The target is a protein from Enterobacterales that contains a DUF1488 domain, and the sequence used here may cover only that domain. Its site is a largely helical, acidic surface with a tryptophan among the charges and a few loop residues alongside.

Target sequence: MNQAIQFPDREEWNVITRKVHFPVLINGMLAECTVSESLLHKRYSLNVEAISLFQDNRWDIEEEFEVLIKQDPDQESGTYSLPEDK

The starting binder, a 124-residue nanobody: EVQLVESGGGLVQPGGSLRLSCAASGFTFYLISFSWVRQAPGKGLEWVAVIKAILQETDYVDSVKGRFTISRDNAKKSLYLQMNSLRAEDTAVYYCARRGGGRDPRSVSGLKVRGQGTLVTVSS

Predicted structure:
Amino acid sequence: MNQAIQFPDREEWNVITRKVHFPVLINGMLAECTVSESLLHKRYSLNVEAISLFQDNRWDIEEEFEVLIKQDPDQESGTYSLPEDK
Amino acid sequence: EVQLVESGGGLVQPGGSLRLSCAASGFTFYLISFSWVRQAPGKGLEWVAVIKAILQETDYVDSVKGRFTISRDNAKKSLYLQMNSLRAEDTAVYYCARRGGGRDPRSVSGLKVRGQGTLVTVSS
């Protein structure tokens, strides 16, 4: 419940999964966050690269992940992701 | 295309009140944090207030705490700044702006988009 959540200033585009990957530290333990190109395009802009959309909206995206992490801090896979919007 | 349009500025006497509005278009409003910034005559941009997207937490520059209230209406895609107990030093062009990737809510350097502004003049 009292979780120290920090996001390093690192991110990378994965061309195979078509997701932006970025780390999160939860009480000093490293985990991974992903957000898909399709989600970013649907939310923000179809004509901008996914990595740029992540960088432009990082502050708000990280807040969403903070909420997810607080709800399930012991995610077994070590990976957090936002659900695809319909 | 992202657009922000400010309104509600005007001439008001010291001690008076104004409510500024910002209409947004072209993006998913409820997922975006917004700020009000202002530019006094002959000066640079000053951050005034921020409201976060998800938890809607707010913060203010010390000079306006207790006098200004930032709020949002996600259904109307609108951002507001209620300004009470206005002072001459609050005279400025006020802009609403969306945040970019920077994590410092008090910084103007991380702002991505702002509108044309609305002028607030506080004078006797």

All structures and binding effects described here were predicted by computer, and none was measured. Residues are numbered sequentially along each chain, without an antibody numbering scheme. Each variant was built on the best design so far, called the parent sequence.

The first variant swapped K to Y at position 52, in CDR2. The starting nanobody had no reliable placement on the target, so the lysine had no known partners. Predicted binding was weaker. This variant could not be placed either, leaving no contacts to explain the drop.

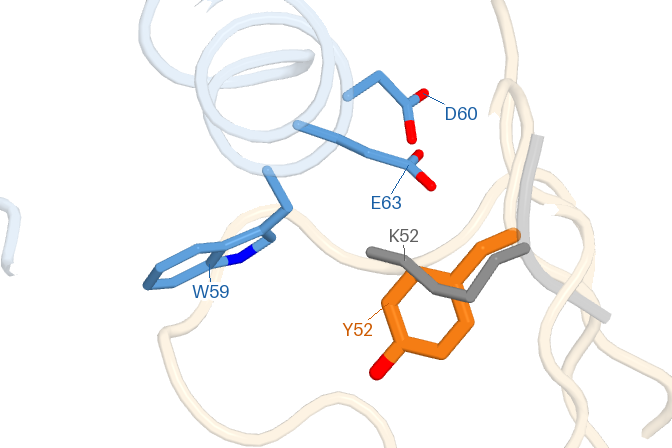
K to Y at position 52 near target W59, D60 and E63, with the old side chain gray, the new one orange and target residues blue. Throughout, dashed lines are the polar contacts of just the one model drawn; a bond that most other predictions lack is treated as absent in the text.

The same lysine was next swapped K to H at position 52. Predicted binding was about unchanged, and the parent sequence stayed. The histidine did lie against target W59 and E63 and hydrogen-bond to E63, though these contacts brought no clear gain.

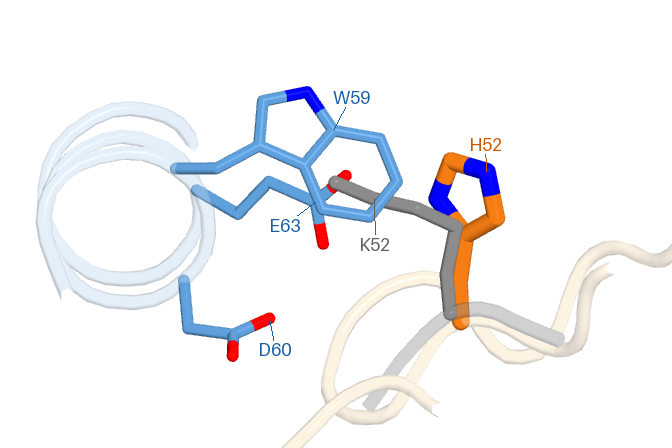
K to H at position 52, with target W59, D60 and E63.

Nearby came I to Y at position 54, another residue without defined contacts. The variant scored below the parent sequence. It still had no dependable binding orientation, so the cause was unclear.

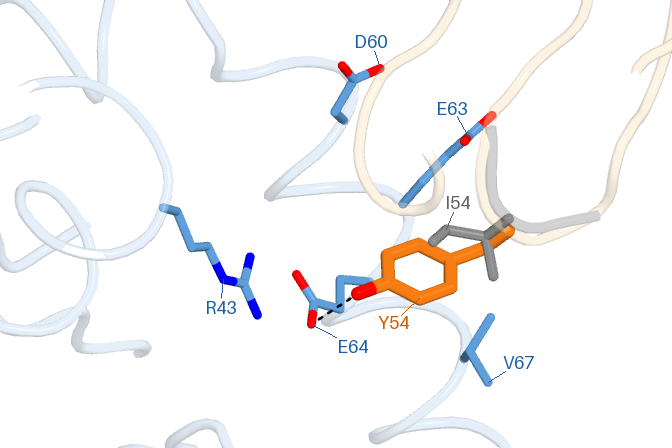
I to Y at position 54, with target E63, E64 and V67.

Back at the unplaced lysine, the swap was K to R at position 52. This variant was predicted to bind better and became the parent sequence. The arginine rested against target W59 and E63, hydrogen-bonded to the W59 backbone and formed a salt bridge with E63. Lysine is also positive, so the advantage probably came from arginine's longer reach and its flat guanidinium group, which can engage several partners at once.

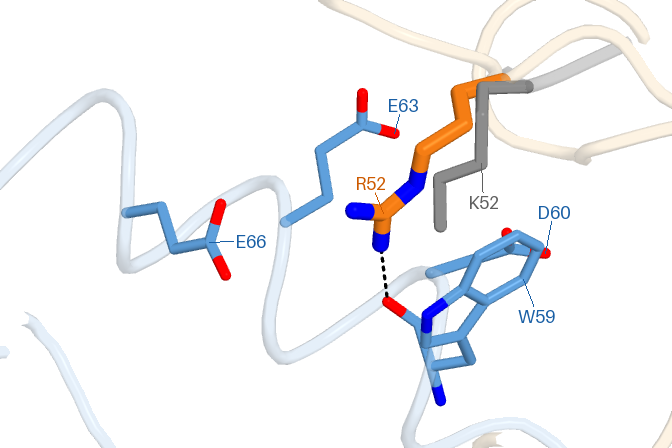
K to R at position 52, with target W59, D60, E63 and E66.

Three swaps came together: T to E at position 28 in CDR1, and R to H at position 98 and G to L at position 102 in CDR3. The threonine had no stable partner, the arginine hydrogen-bonded to target N57, and the glycine grazed target W59. The predicted effect was neutral, and none was kept. The new residues only brushed the target, and the contacts did not explain why losing the N57 bond was tolerated.

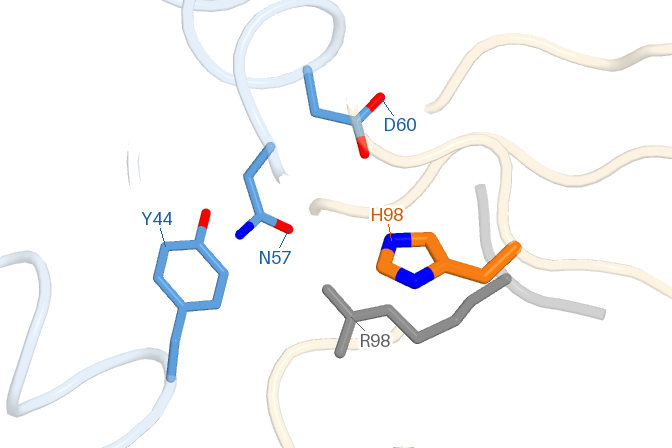
R to H at position 98, with target Y44, N57 and D60.

Another variant paired R to V at position 103 with P to V at position 105, in CDR3. Both old residues lay against target W59. The arginine also hydrogen-bonded to the target's F7 backbone and formed salt bridges with its D9 and E62, despite sitting near its positive R58. Predicted binding was weaker. Binder V105 still touched the tryptophan, while V103 held no lasting contact, making the lost arginine the likelier cause.

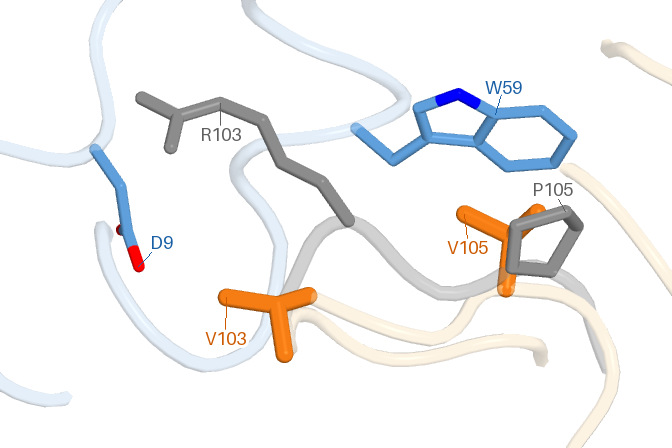
R to V at position 103 and P to V at position 105 near target D9 and W59, with the old binder overlaid on the new pose.

In CDR1, S to R at position 33 replaced a serine that touched target W59 and hydrogen-bonded to target D60 through both backbone and side chain. The predicted effect was strongly negative. The nanobody could no longer be placed reliably, suggesting that arginine was too large for this spot, however attractive the nearby negative charge.

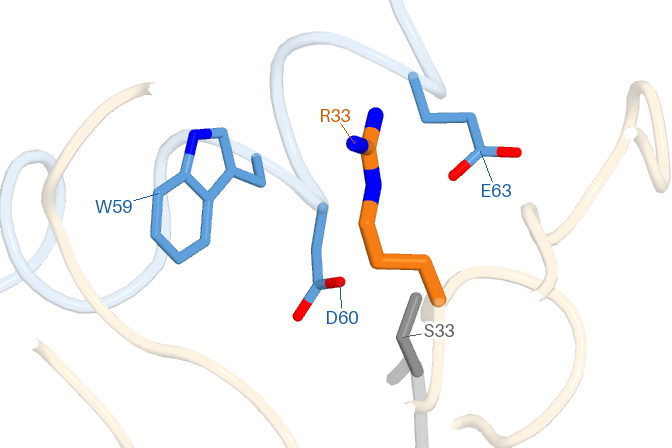
S to R at position 33, with target W59, D60 and E63.

A single swap, R to W at position 103, revisited the arginine that linked target F7, D9, W59 and E62. The variant was predicted to bind worse. The new ring merely skimmed target W59. Like valine, it presumably could not replace a network built on positive charge and hydrogen bonds.

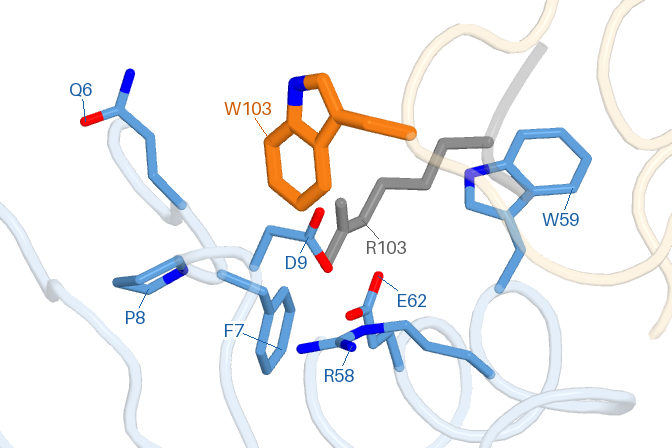
R to W at position 103, with target F7, D9, R58, W59 and E62.

Next was L to D at position 55, in CDR2. The leucine leaned on target V67 while its backbone hydrogen-bonded to target E63. This variant scored far below the parent sequence and lost its defined placement. Aspartate probably both removed a hydrophobic contact and brought repulsion from the acidic surface.

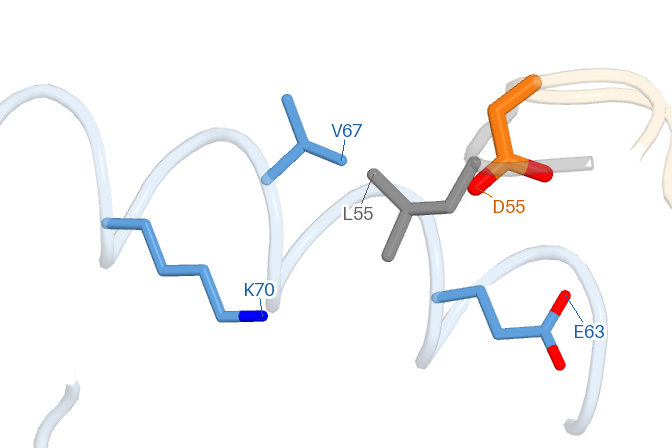
L to D at position 55, with target E63, V67 and K70.

The swap A to N at position 53 changed a CDR2 residue whose backbone hydrogen-bonded to target E63. The predicted effect was negative. That bond survived, but binder R52 moved its salt bridge from target E63 to E66, and binder R103 no longer lay against target W59. The larger side chain may have unsettled the surrounding interface.

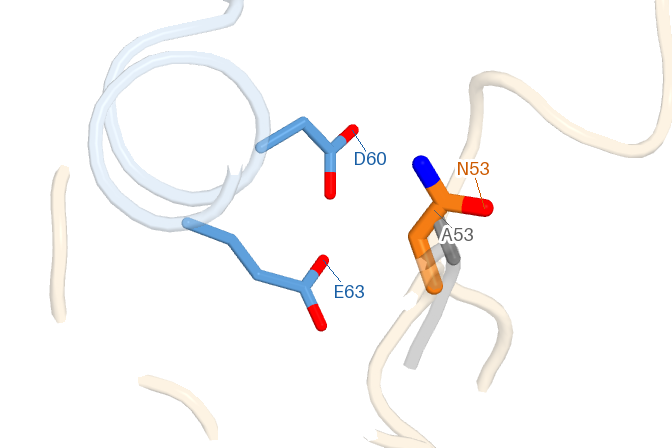
A to N at position 53, with target D60 and E63.

Two CDR1 swaps followed, Y to R at position 30 and L to Y at position 31. The old tyrosine had no consistent contact, and the leucine touched target R43. Predicted binding was stronger, and both were carried forward. Binder R30 remained unengaged, but Y31 spread across target R43, E64 and D85 and hydrogen-bonded to D85. That broader contact plausibly outweighed the loss of binder A53's backbone bond, although neither swap was tested alone.

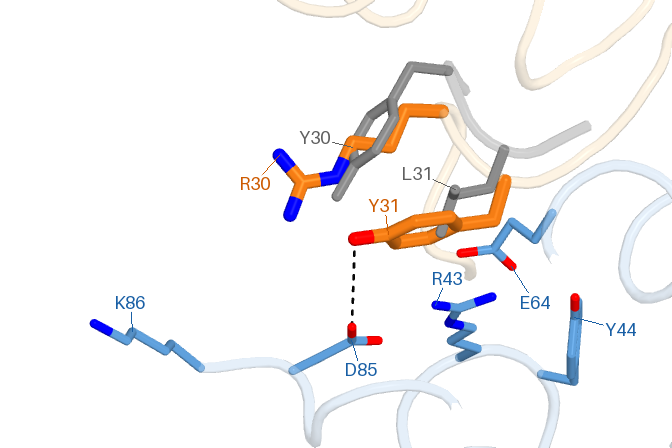
L to Y at position 31 and Y to R at position 30, with target R43, Y44, E64 and D85.

The next variant combined T to D at position 28, I to V at position 32 and P to Q at position 105. The threonine by now shared a backbone hydrogen bond with target R43, the isoleucine grazed target Y44 and D60, and the proline sat against target W59. It was predicted to bind more tightly and became the parent sequence.

Binder D28 kept the backbone bond and settled against target R43, binder V32 and Y31 both met target Y44, and the glutamine stayed on target W59. Meanwhile, binder Y31 let go of target D85, and binder L55 traded its hydrogen bond to target E63 for close contact. A snugger CDR1 fit may explain the gain, but no single swap can be credited.

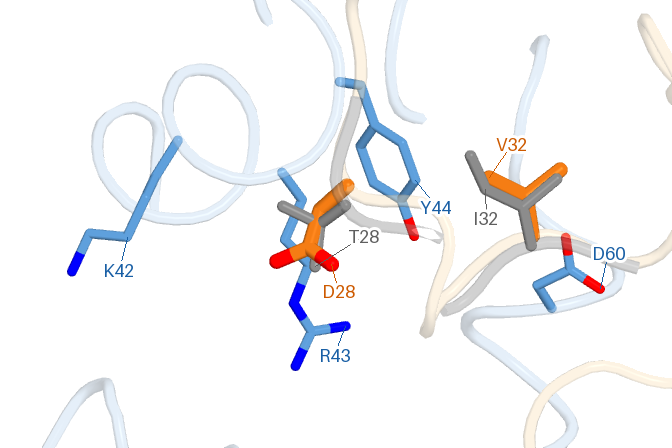
T to D at position 28 and I to V at position 32, with target R43, Y44 and D60.

Then came F to I at position 27 and R to W at position 99, replacing residues that rested on target Y44 and W59, respectively. The pair scored below the parent sequence. Both contacts persisted and binder Y31 regained target D85, so the contacts offered no clear explanation.

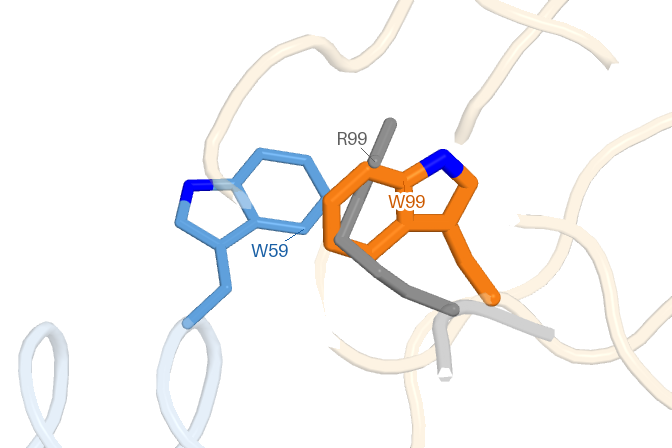
R to W at position 99, with target W59.

With A to S at position 53, a hydroxyl was added to an alanine that now only brushed target D60 and E63. The variant was predicted to bind more weakly, even though serine hydrogen-bonded to D60. As with asparagine, burying a polar group here may have cost more than it returned.

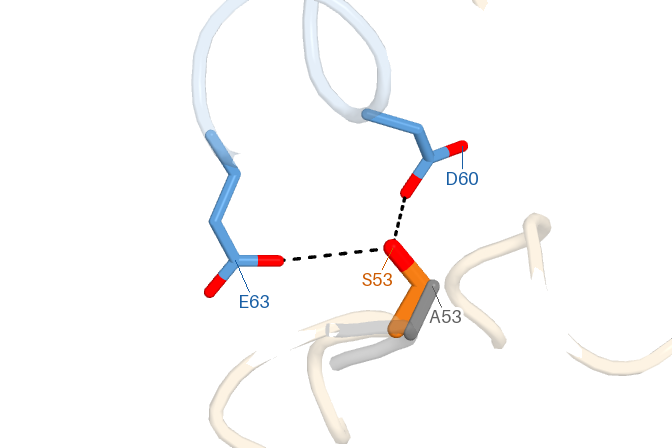
A to S at position 53, with target D60 and E63.

Another pairing was D to E at position 28 with R to W at position 52. The aspartate held target R43, and the arginine engaged target W59 and E63. Predicted binding was much weaker. Glutamate preserved the aspartate's contacts, whereas tryptophan touched the arginine's partners without its salt bridge or hydrogen bond. Those losses were the likely cause, though binder Y31 also slipped off target Y44.

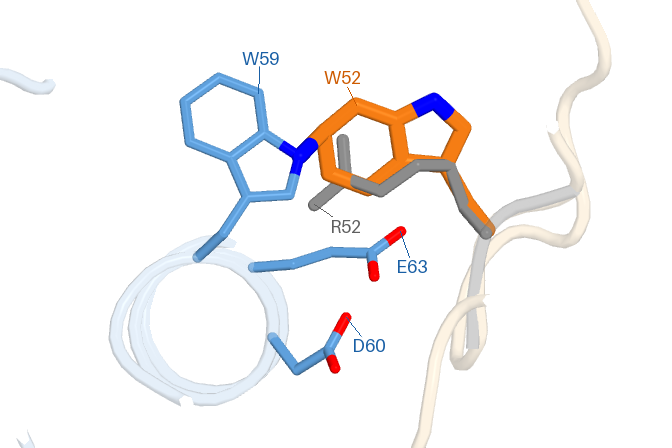
R to W at position 52, with target W59, D60 and E63.

One variant joined V to Y at position 32, A to R at position 53 and L to H at position 55. On the target, the valine touched Y44, the alanine skimmed D60 and E63, and the leucine lay against E63 and V67. It was predicted to bind far worse. The tyrosine stayed on Y44, the arginine formed a salt bridge with target E64, and the histidine hydrogen-bonded to E63. However, the V67 contact vanished, the arginine sat near the like charge of target R43, and binder D28 and Y31 lost contacts. Together, the larger residues probably displaced CDR1.

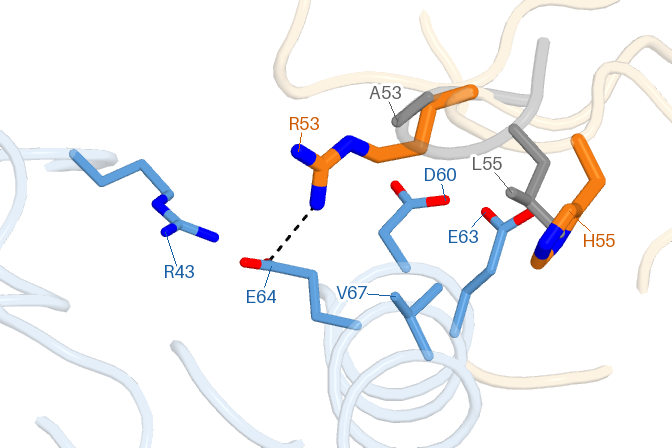
A to R at position 53 and L to H at position 55, with target R43, E63, E64 and V67.

In CDR3, G to L at position 100 gave a side chain to a residue that scarcely reached target D56. The predicted effect was positive, and the swap was kept. Leucine nestled against D56, binder R52 gained a salt bridge with target D60, and binder R103 gained a backbone hydrogen bond to target W59. Replacing flexible glycine may have steadied the loop while adding contact surface.

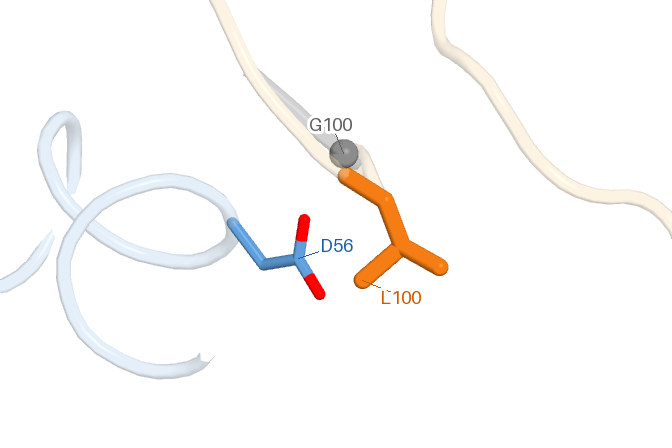
G to L at position 100, with target D56.

That variant was the best overall, with a confidently modelled interface and far stronger predicted binding than the start. It carried the new residues D28, R30, Y31, V32, R52, L100 and Q105.

Final sequence: EVQLVESGGGLVQPGGSLRLSCAASGFDFRYVSFSWVRQAPGKGLEWVAVIRAILQETDYVDSVKGRFTISRDNAKKSLYLQMNSLRAEDTAVYYCARRLGGRDQRSVSGLKVRGQGTLVTVSS

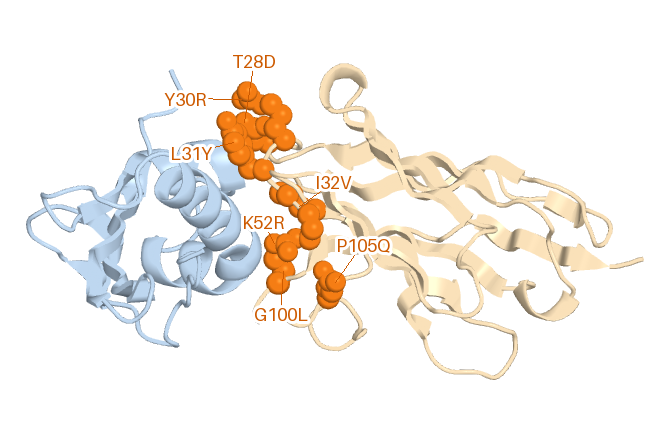
The final complex, with the target pale blue, the binder pale orange and side chains that differ from the start shown as orange spheres.

For this target, the predictions favored a binder that surrounds target W59 and meets the nearby acids with well-placed arginines: one at binder position 52 for target D60 and E63, and one at 103 for target D9 and E62. Small residues were preferred at binder positions 33 and 53, serine and alanine respectively, and leucine suited 55 and 100, against target V67 and D56. In CDR1, D28, Y31 and V32 covered target R43 and Y44, though their support came only from combined swaps.

The predictions argued against trading either of those arginines for a bulky aromatic, putting an acid at binder position 55, or making 53 larger or more polar. Even on this acidic surface, they favored positive charge only where it seemed to fit, and arginine in place of serine at binder position 33 was among the most damaging swaps.